# Reading an antibody interface with a YlxR domain protein

The starting design is an antibody Fv, a pair of heavy and light variable domains, modelled against a YlxR domain-containing protein from Mogibacterium.

Target: MALNENREPMRRCIGCRSSHPKGEMFRFTCQGMEIHEDITGNDEGRGVYLCKSKSCIEYARKNRAFNRAYKRAIDDKCLSELLGKMLEKTRR

Starting design: VH: QVQLKESGPGLVQPSQTLSLTCTVSGFSLTSYDVNWVRQATGRGLEWMGGVDVVGITDYNSALKSRLTITRDTSKSQVFLKMHSLQSEDTATYYCARADIDIDTLHYYNDAWGQGTTVTVSS VL: DIQMTQSPASLSASLGETVTIECRASEDIDGDLAWYQQKPGKSPQLLIYNADTLYTGVPSRFSGSGSGTQYSLKINSLQSEDVASYFCQHSFPYIITFGGGTKLELK

In silico complex, binder last:
Amino acid sequence: MALNENREPMRRCIGCRSSHPKGEMFRFTCQGMEIHEDITGNDEGRGVYLCKSKSCIEYARKNRAFNRAYKRAIDDKCLSELLGKMLEKTRR
Amino acid sequence: QVQLKESGPGLVQPSQTLSLTCTVSGFSLTSYDVNWVRQATGRGLEWMGGVDVVGITDYNSALKSRLTITRDTSKSQVFLKMHSLQSEDTATYYCARADIDIDTLHYYNDAWGQGTTVTVSS
Amino acid sequence: DIQMTQSPASLSASLGETVTIECRASEDIDGDLAWYQQKPGKSPQLLIYNADTLYTGVPSRFSGSGSGTQYSLKINSLQSEDVASYFCQHSFPYIITFGGGTKLELK
Repeated sequence: MALNENREPMRRCIGCRSSHPKGEMFRFTCQGMEIHEDITGNDEGRGVYLCKSKSCIEYARKNRAFNRAYKRAIDDKCLSELLGKMLEKTRR
Repeated sequence: QVQLKESGPGLVQPSQTLSLTCTVSGFSLTSYDVNWVRQATGRGLEWMGGVDVVGITDYNSALKSRLTITRDTSKSQVFLKMHSLQSEDTATYYCARADIDIDTLHYYNDAWGQGTTVTVSS
Repeated sequence: DIQMTQSPASLSASLGETVTIECRASEDIDGDLAWYQQKPGKSPQLLIYNADTLYTGVPSRFSGSGSGTQYSLKINSLQSEDVASYFCQHSFPYIITFGGGTKLELK
């Protein structure tokens, strides 16, 4: 057995739609019409993942990735505030 | 029992505006995207555009200048308007429901209408 | 601006043969590809998504494979009901591009 290059599970980013180790990405869950960041990775529900990069966050915004992934309208204020926080985290 | 059904005129004159209606049942327009795809006789499939679960549209760049897609969620209807018709717009027009797999994020059309044939001739 | 190229444009095959249809993307699409079957006079139907995942109810004689820019649809043990046109499809993110199609006939 070769050294494990993929010990951590891979997930597709909802922005760039490329696979990355899930620990390298933000994780989100959806309750009703609200999206929340799952900082600990322990929230219930199906998670979606987004690279910690400005381009992926902007792609997800432009392409309404959360709305399409969860097949529902998302509260616009909630989403705008969430993506703003994610962008701030990537500027460090 | 997901169903989509296209309706509209079968014959249209050049330079006129095409208006088609897609009536859906068995699902909500607030839960699935709907796409318009056309196919000229003996030819391939051409994606025209679509409308998402929140009512925002995307269009084929080649058609964008003359194409408008709208919807009425309370009537379960999606509408297509296309201006300045020419003979090359003669085709069968389909509406299709699109789904996305949340795990892989693949976007695909898993249910299609029967299609409606539109002929553009003088 | 991604282009999808299918080959061959048409083919004839006998019952029981294995048929392979190719789809090439102009750039790496990371398996983001679906296959549709369109029988004569009918609307398209989804066969395969995610490059290799059979849609519900699709016979197991159909399979998909590929990665990067090269993808294939394979039909094992061709049946008469498999006479159809086949289309590959990519989307990114939600702009859809179809391949030109492959017409399959019985010989």

Every structure and every verdict on binding here comes from computation, not measurement. Numbering runs sequentially along each chain, without an antibody numbering scheme. Binder residues are labelled heavy or light, and all others belong to the target.

The Fv sits against a strongly basic surface. Heavy D33, D52 and D58 form salt bridges with helical R68, and the latter two also reach R64. Heavy D99 pairs with K71, while light D30 and D32 pair with the strand residues R12 and R17. CDR-H3 supplies nonpolar contact through heavy I102 and L105, and light Y94 rests against N63 and R68. This design is the current lead as we begin.

## Heavy Y107Q

Incorporating heavy Y107Q is predicted to reduce affinity sharply. The CDR-H3 tyrosine only grazes R17 and R68, yet with glutamine the complex cannot be placed reliably. Such faint contacts do not explain the loss; the ring may instead support the loop's shape.

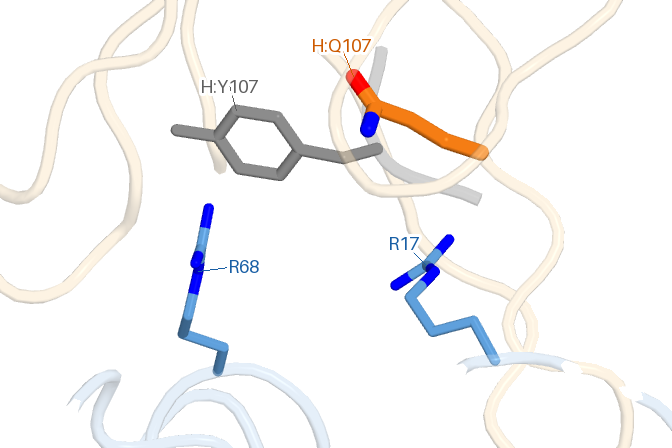
Heavy Y107Q near R17 and R68, with the old side chain gray, the new one orange and target residues blue. Each close-up shows one of several predicted models, with close polar atoms joined by dashes; the discussion ignores those that don't recur across predictions.

## Heavy T30A + heavy D33E + light G31D

In silico, heavy T30A + heavy D33E + light G31D should raise affinity, and this design becomes the current lead. In CDR-H1, heavy E33 keeps the salt bridge to R68 and also lies against that arginine, plausibly thanks to its extra methylene. Heavy position 30 stays peripheral, and light position 31 makes no lasting contact as either residue. Nearby, heavy V53 replaces heavy Y32 against K71. All three substitutions carry forward, though none can be credited alone.

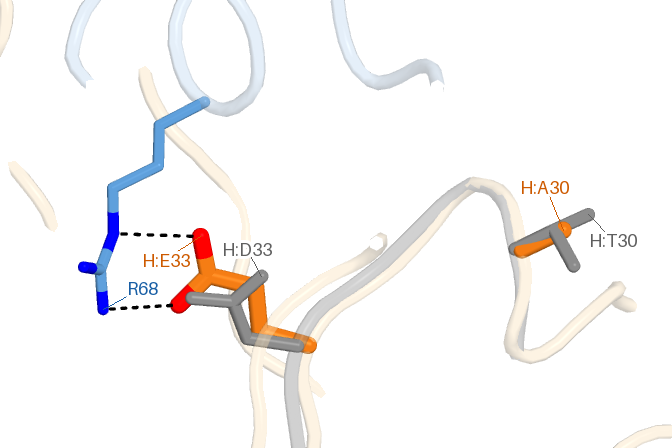
Heavy D33E and heavy T30A, shown with R68.

## Light D30E

With light D30E, binding holds steady, per model. Either acid at this CDR-L1 position makes a salt bridge and a backbone hydrogen bond with R12. The long, flexible arginine can apparently accommodate both lengths. The current lead keeps aspartate.

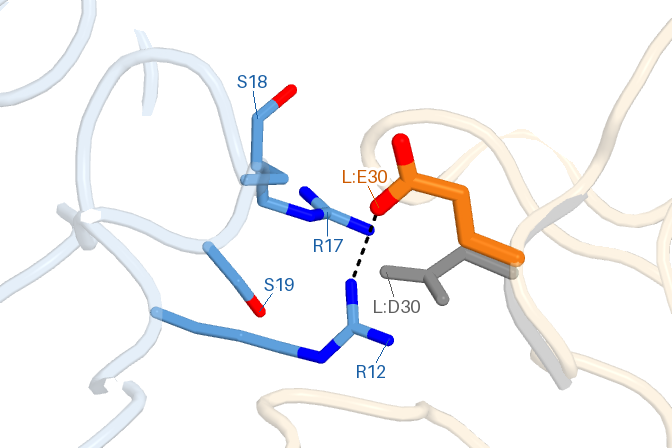
Light D30E beside R12, R17, S18 and S19.

## Heavy I56L + light F92V + light Y94V

Incorporating heavy I56L + light F92V + light Y94V is expected to cut affinity severely. In the current lead, heavy I56 leans on R64, light Y94 covers N63 and R68, and light F92 has no consistent partner. The variant yields no trustworthy pose. Removing two aromatic rings from CDR-L3 is a plausible cause, but the heavy-chain substitution may contribute too.

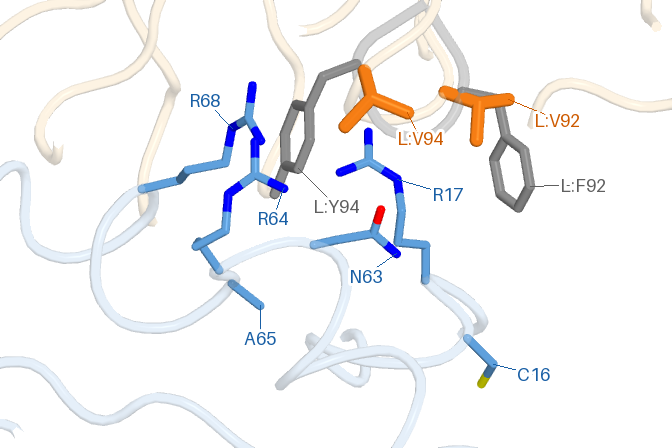
Light Y94V and light F92V laid onto the earlier design's pose, near R17, N63, R64 and R68.

## Heavy I56G

In silico, heavy I56G should raise affinity greatly, and it carries forward into the current lead. Isoleucine at this CDR-H2 position presses against R64, whereas glycine hardly reaches it. In exchange, heavy D52 settles against both R64 and R68, and light P93 meets Y59. Removing the side chain may let the loop seat its acids more snugly, so a listed contact is not necessarily a helpful one.

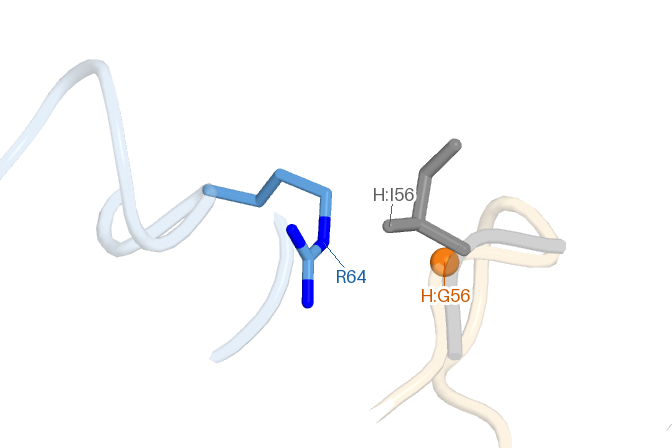
Heavy I56G next to R64.

## Heavy D52G + heavy I102T + light Y94I

With heavy D52G + heavy I102T + light Y94I, binding drops steeply, per model, and no dependable pose emerges. The design removes the acid bridging R64 and R68, puts a smaller polar residue where isoleucine nestles among R46, V48, A69 and Y70, and takes the ring away from N63 and R68. Any of these could be costly.

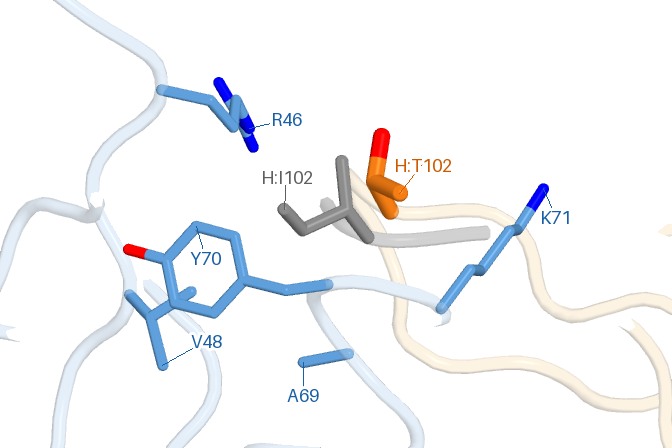
Heavy I102T among R46, V48, A69, Y70 and K71.

## Heavy D58K

Incorporating heavy D58K is predicted to reduce affinity drastically. The CDR-H2 aspartate pairs with R64 and R68, while lysine manages only a hydrogen bond to N63. Heavy D52 also loses its salt bridge to R68. Placing a positive charge beside these arginines probably disrupts the whole acidic cluster.

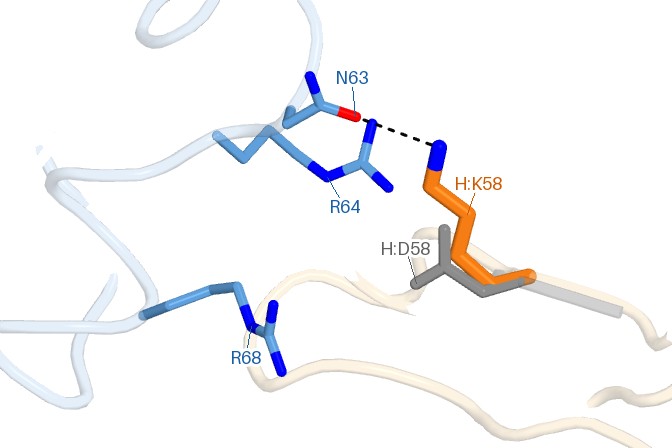
Heavy D58K with N63, R64 and R68.

## Heavy D103S

In silico, heavy D103S should leave affinity about where it is. In the current lead this CDR-H3 aspartate forms a salt bridge with the loop residue R46, and serine has no persistent contact. The bridge seems to contribute little, as is common when water competes well for both charges. Aspartate stays.

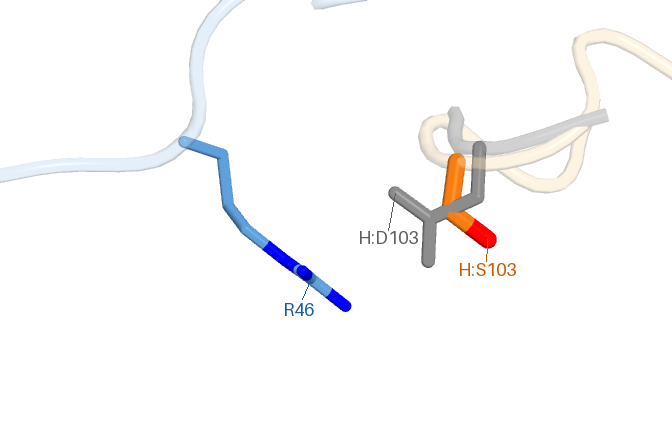
Heavy D103S beside R46.

## Heavy G56S

With heavy G56S, binding falls a long way, per model. Serine restores contact with R64, but heavy D52 no longer lies against R68, and light F92 leaves R17. That so small a side chain costs so much suggests either very little room or a backbone shape that favors glycine.

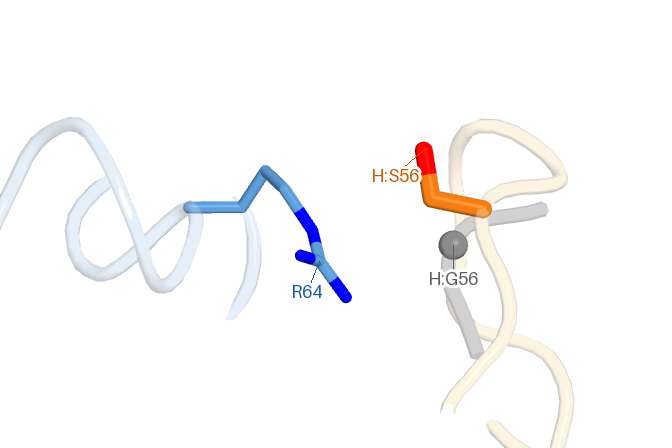
Heavy G56S next to R64.

## Heavy V54G + heavy L105N + heavy H106N

Incorporating heavy V54G + heavy L105N + heavy H106N is predicted to lower affinity. The asparagines preserve the hydrogen bonds to R17 and R12, but leucine's contact with R12 and I14 disappears, as does most of valine's with N67 and A73. Heavy I102 also slips off V48 and A69, and heavy D52 loses its bridge to R68. Hydrogen bonds alone seem unable to replace the nonpolar fit.

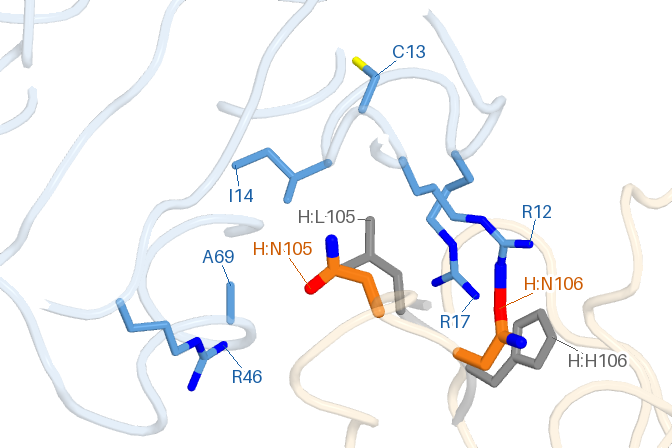
Heavy L105N and heavy H106N near R12, I14 and R17.

## Heavy V54M + heavy T57Y + light P93W

In silico, heavy V54M + heavy T57Y + light P93W should lower affinity markedly. Methionine keeps valine's contacts with N67 and A73, and heavy position 57 still only brushes R64. Tryptophan adds G15 and N63 to proline's partners, R17 and Y59. The contacts do not account for the decline, although three larger side chains could strain the loops.

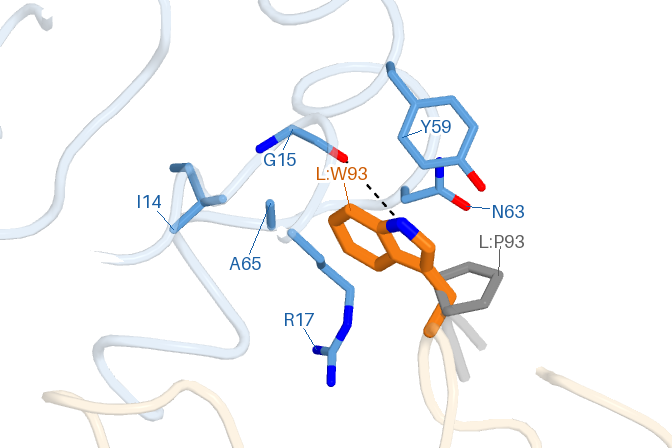
Light P93W among G15, R17, Y59 and N63.

## Light Y94T

With light Y94T, binding drops, per model. Tyrosine spans N63 and R68 along the target's helical surface, while threonine reaches only R68, and heavy D52 loses its close fit against that arginine. This single substitution suggests that the broad ring is useful in its own right.

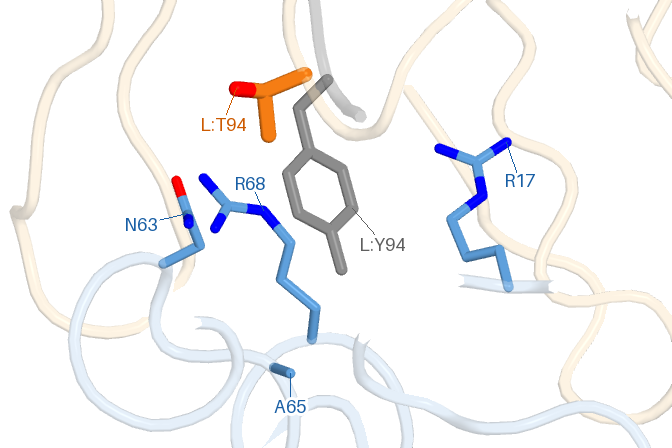
Light Y94T with N63, A65 and R68.

## Heavy L105F + light P93V + light Y94S

Incorporating heavy L105F + light P93V + light Y94S is expected to reduce affinity substantially. Phenylalanine keeps R12 and I14 and reaches A69, but the backbone hydrogen bond to R17 is lost and heavy I102 leaves V48 and A69. Valine trades R17 for N63, and serine offers only a hydrogen bond to R68. Crowding in CDR-H3 and the missing tyrosine may both matter.

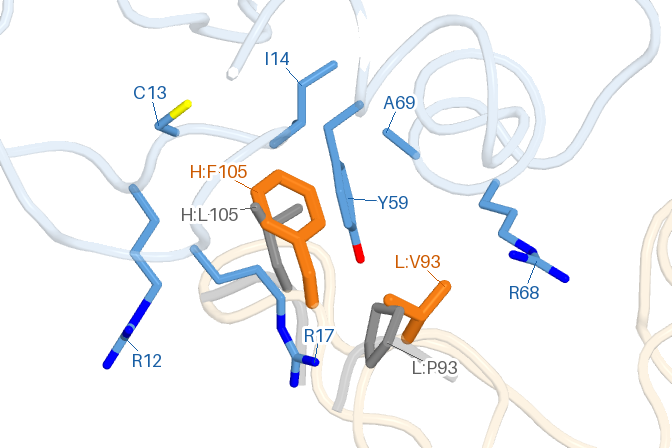
Heavy L105F and light P93V near R12, I14, R17, Y59 and A69.

## Light P93R

In silico, light P93R should not appreciably alter affinity. Proline's contacts with R17 and Y59 give way to a backbone hydrogen bond with Y59. New hydrogen bonds from light S91 to R17 and heavy Y107 to R68 may compensate. A positive charge is evidently tolerable at this CDR-L3 position, but the current lead retains proline.

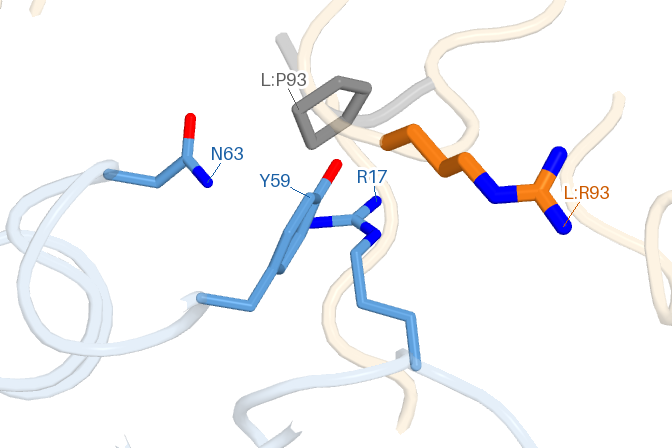
Light P93R with R17, Y59 and N63.

## Heavy G56M

With heavy G56M, binding weakens, per model. Methionine rests on R64, while heavy D52 loses its close fit against R64 and R68. Isoleucine, serine and methionine all contact R64 and all trail glycine. Methionine costs less than serine, so bulk alone is not the explanation; glycine's backbone freedom may be part of it.

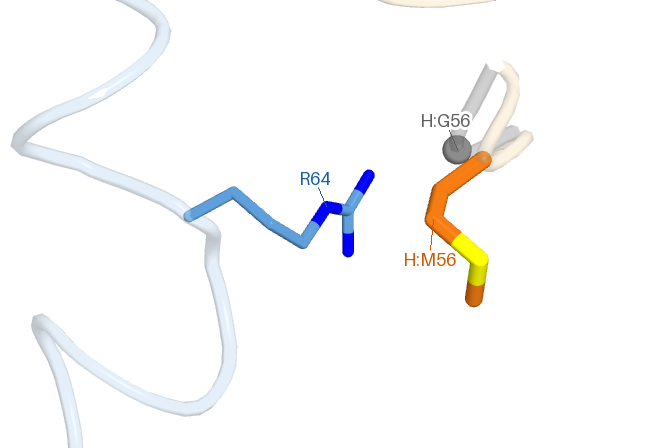
Heavy G56M next to R64.

## Heavy V53I + light P93R + light Y94F

Incorporating heavy V53I + light P93R + light Y94F is predicted to reduce affinity. Isoleucine keeps K71 and R72 but loses N67, arginine touches Y59 but not R17, and phenylalanine retains both of tyrosine's partners. Since light P93R is neutral alone, suspicion falls on the bulkier heavy I53, the missing hydroxyl or the combination.

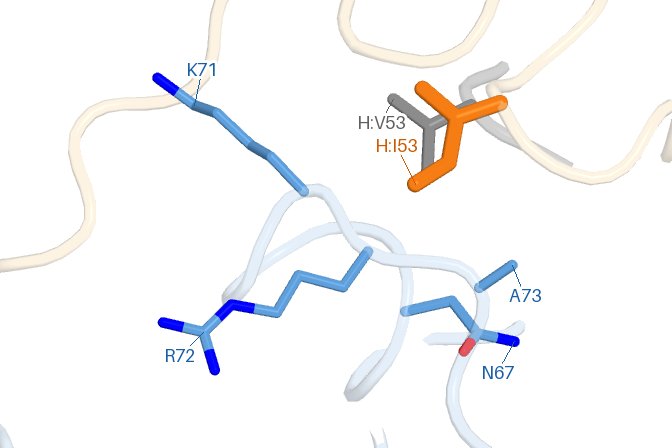
Heavy V53I beside N67, K71, R72 and A73.

## Heavy D99E + light F92L + light Y94R

In silico, heavy D99E + light F92L + light Y94R should lower affinity steeply. Glutamate preserves the salt bridge to K71, but leucine scarcely reaches R17, where phenylalanine makes firm contact. Light R94 keeps N63 and loses R68, perhaps through charge repulsion. Heavy I102 also withdraws from V48 and Y70, so the disturbance extends beyond the substituted sites.

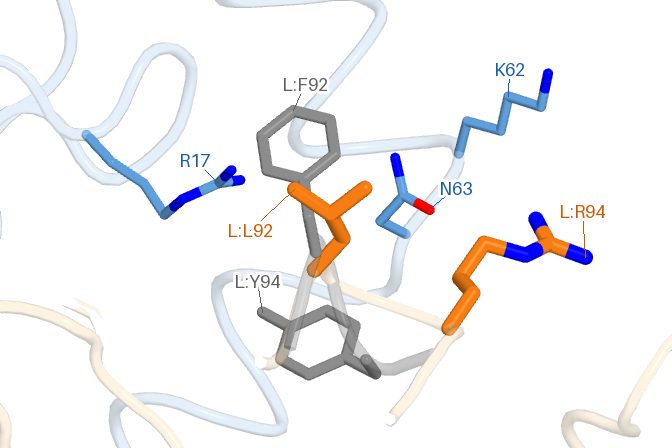
Light Y94R and light F92L near R17, K62 and N63, with the old binder laid onto the new pose.

## Heavy D103Q

With heavy D103Q, binding is essentially unchanged, per model. Glutamine lies against R46 without forming a salt bridge. Together with the serine result, this suggests the position does not need a charge. The current lead stands.

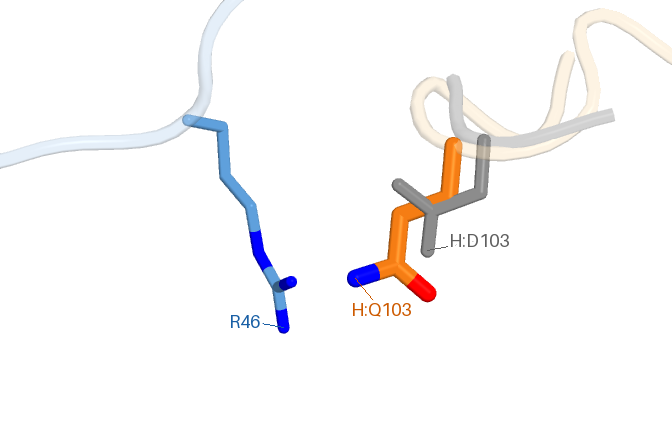
Heavy D103Q beside R46.

## The resulting design

The best design overall carries heavy T30A + heavy D33E + heavy I56G + light G31D. It has a confidently modelled interface and is predicted to bind far better than the start.

Final design: VH: QVQLKESGPGLVQPSQTLSLTCTVSGFSLASYEVNWVRQATGRGLEWMGGVDVVGGTDYNSALKSRLTITRDTSKSQVFLKMHSLQSEDTATYYCARADIDIDTLHYYNDAWGQGTTVTVSS VL: DIQMTQSPASLSASLGETVTIECRASEDIDDDLAWYQQKPGKSPQLLIYNADTLYTGVPSRFSGSGSGTQYSLKINSLQSEDVASYFCQHSFPYIITFGGGTKLELK

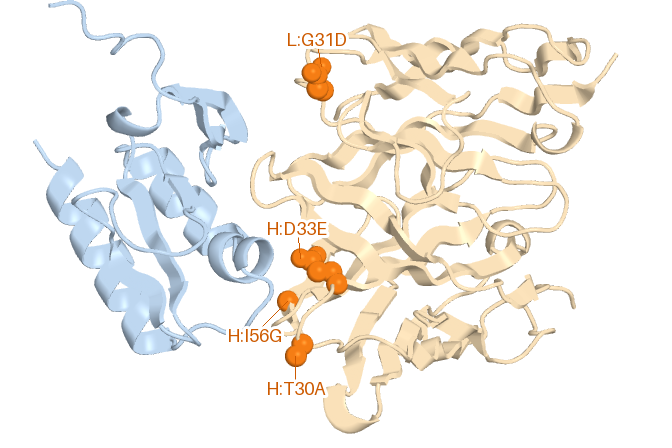
The whole final complex, with the target pale blue, the binder pale orange and side chains that differ from the start as orange spheres.

## What this target wants from a binder

The predictions favor an acidic cluster around R64 and R68, formed by heavy E33, D52 and D58, with glycine at heavy position 56. The evidence is most direct for heavy D58 and G56, each tested alone. Further acids meet K71 (heavy D99), R17 (light D32) and R12 (light position 30, where aspartate or glutamate serves).

They also favor keeping aromatic side chains at heavy Y107 and light Y94. Medium-sized aliphatic residues appear to suit the nonpolar patches, with heavy I102 against V48, A69 and Y70, heavy L105 against I14, and heavy V53 and V54 against N67, though these are only ever changed in combinations. Heavy position 103 accepts neutral polar residues, and light position 93 accepts arginine.

The changes to avoid, on these predictions, are a positive charge facing R64 and R68, a side chain at heavy position 56, loss of either tyrosine ring, and bulk added simply to touch more of the target.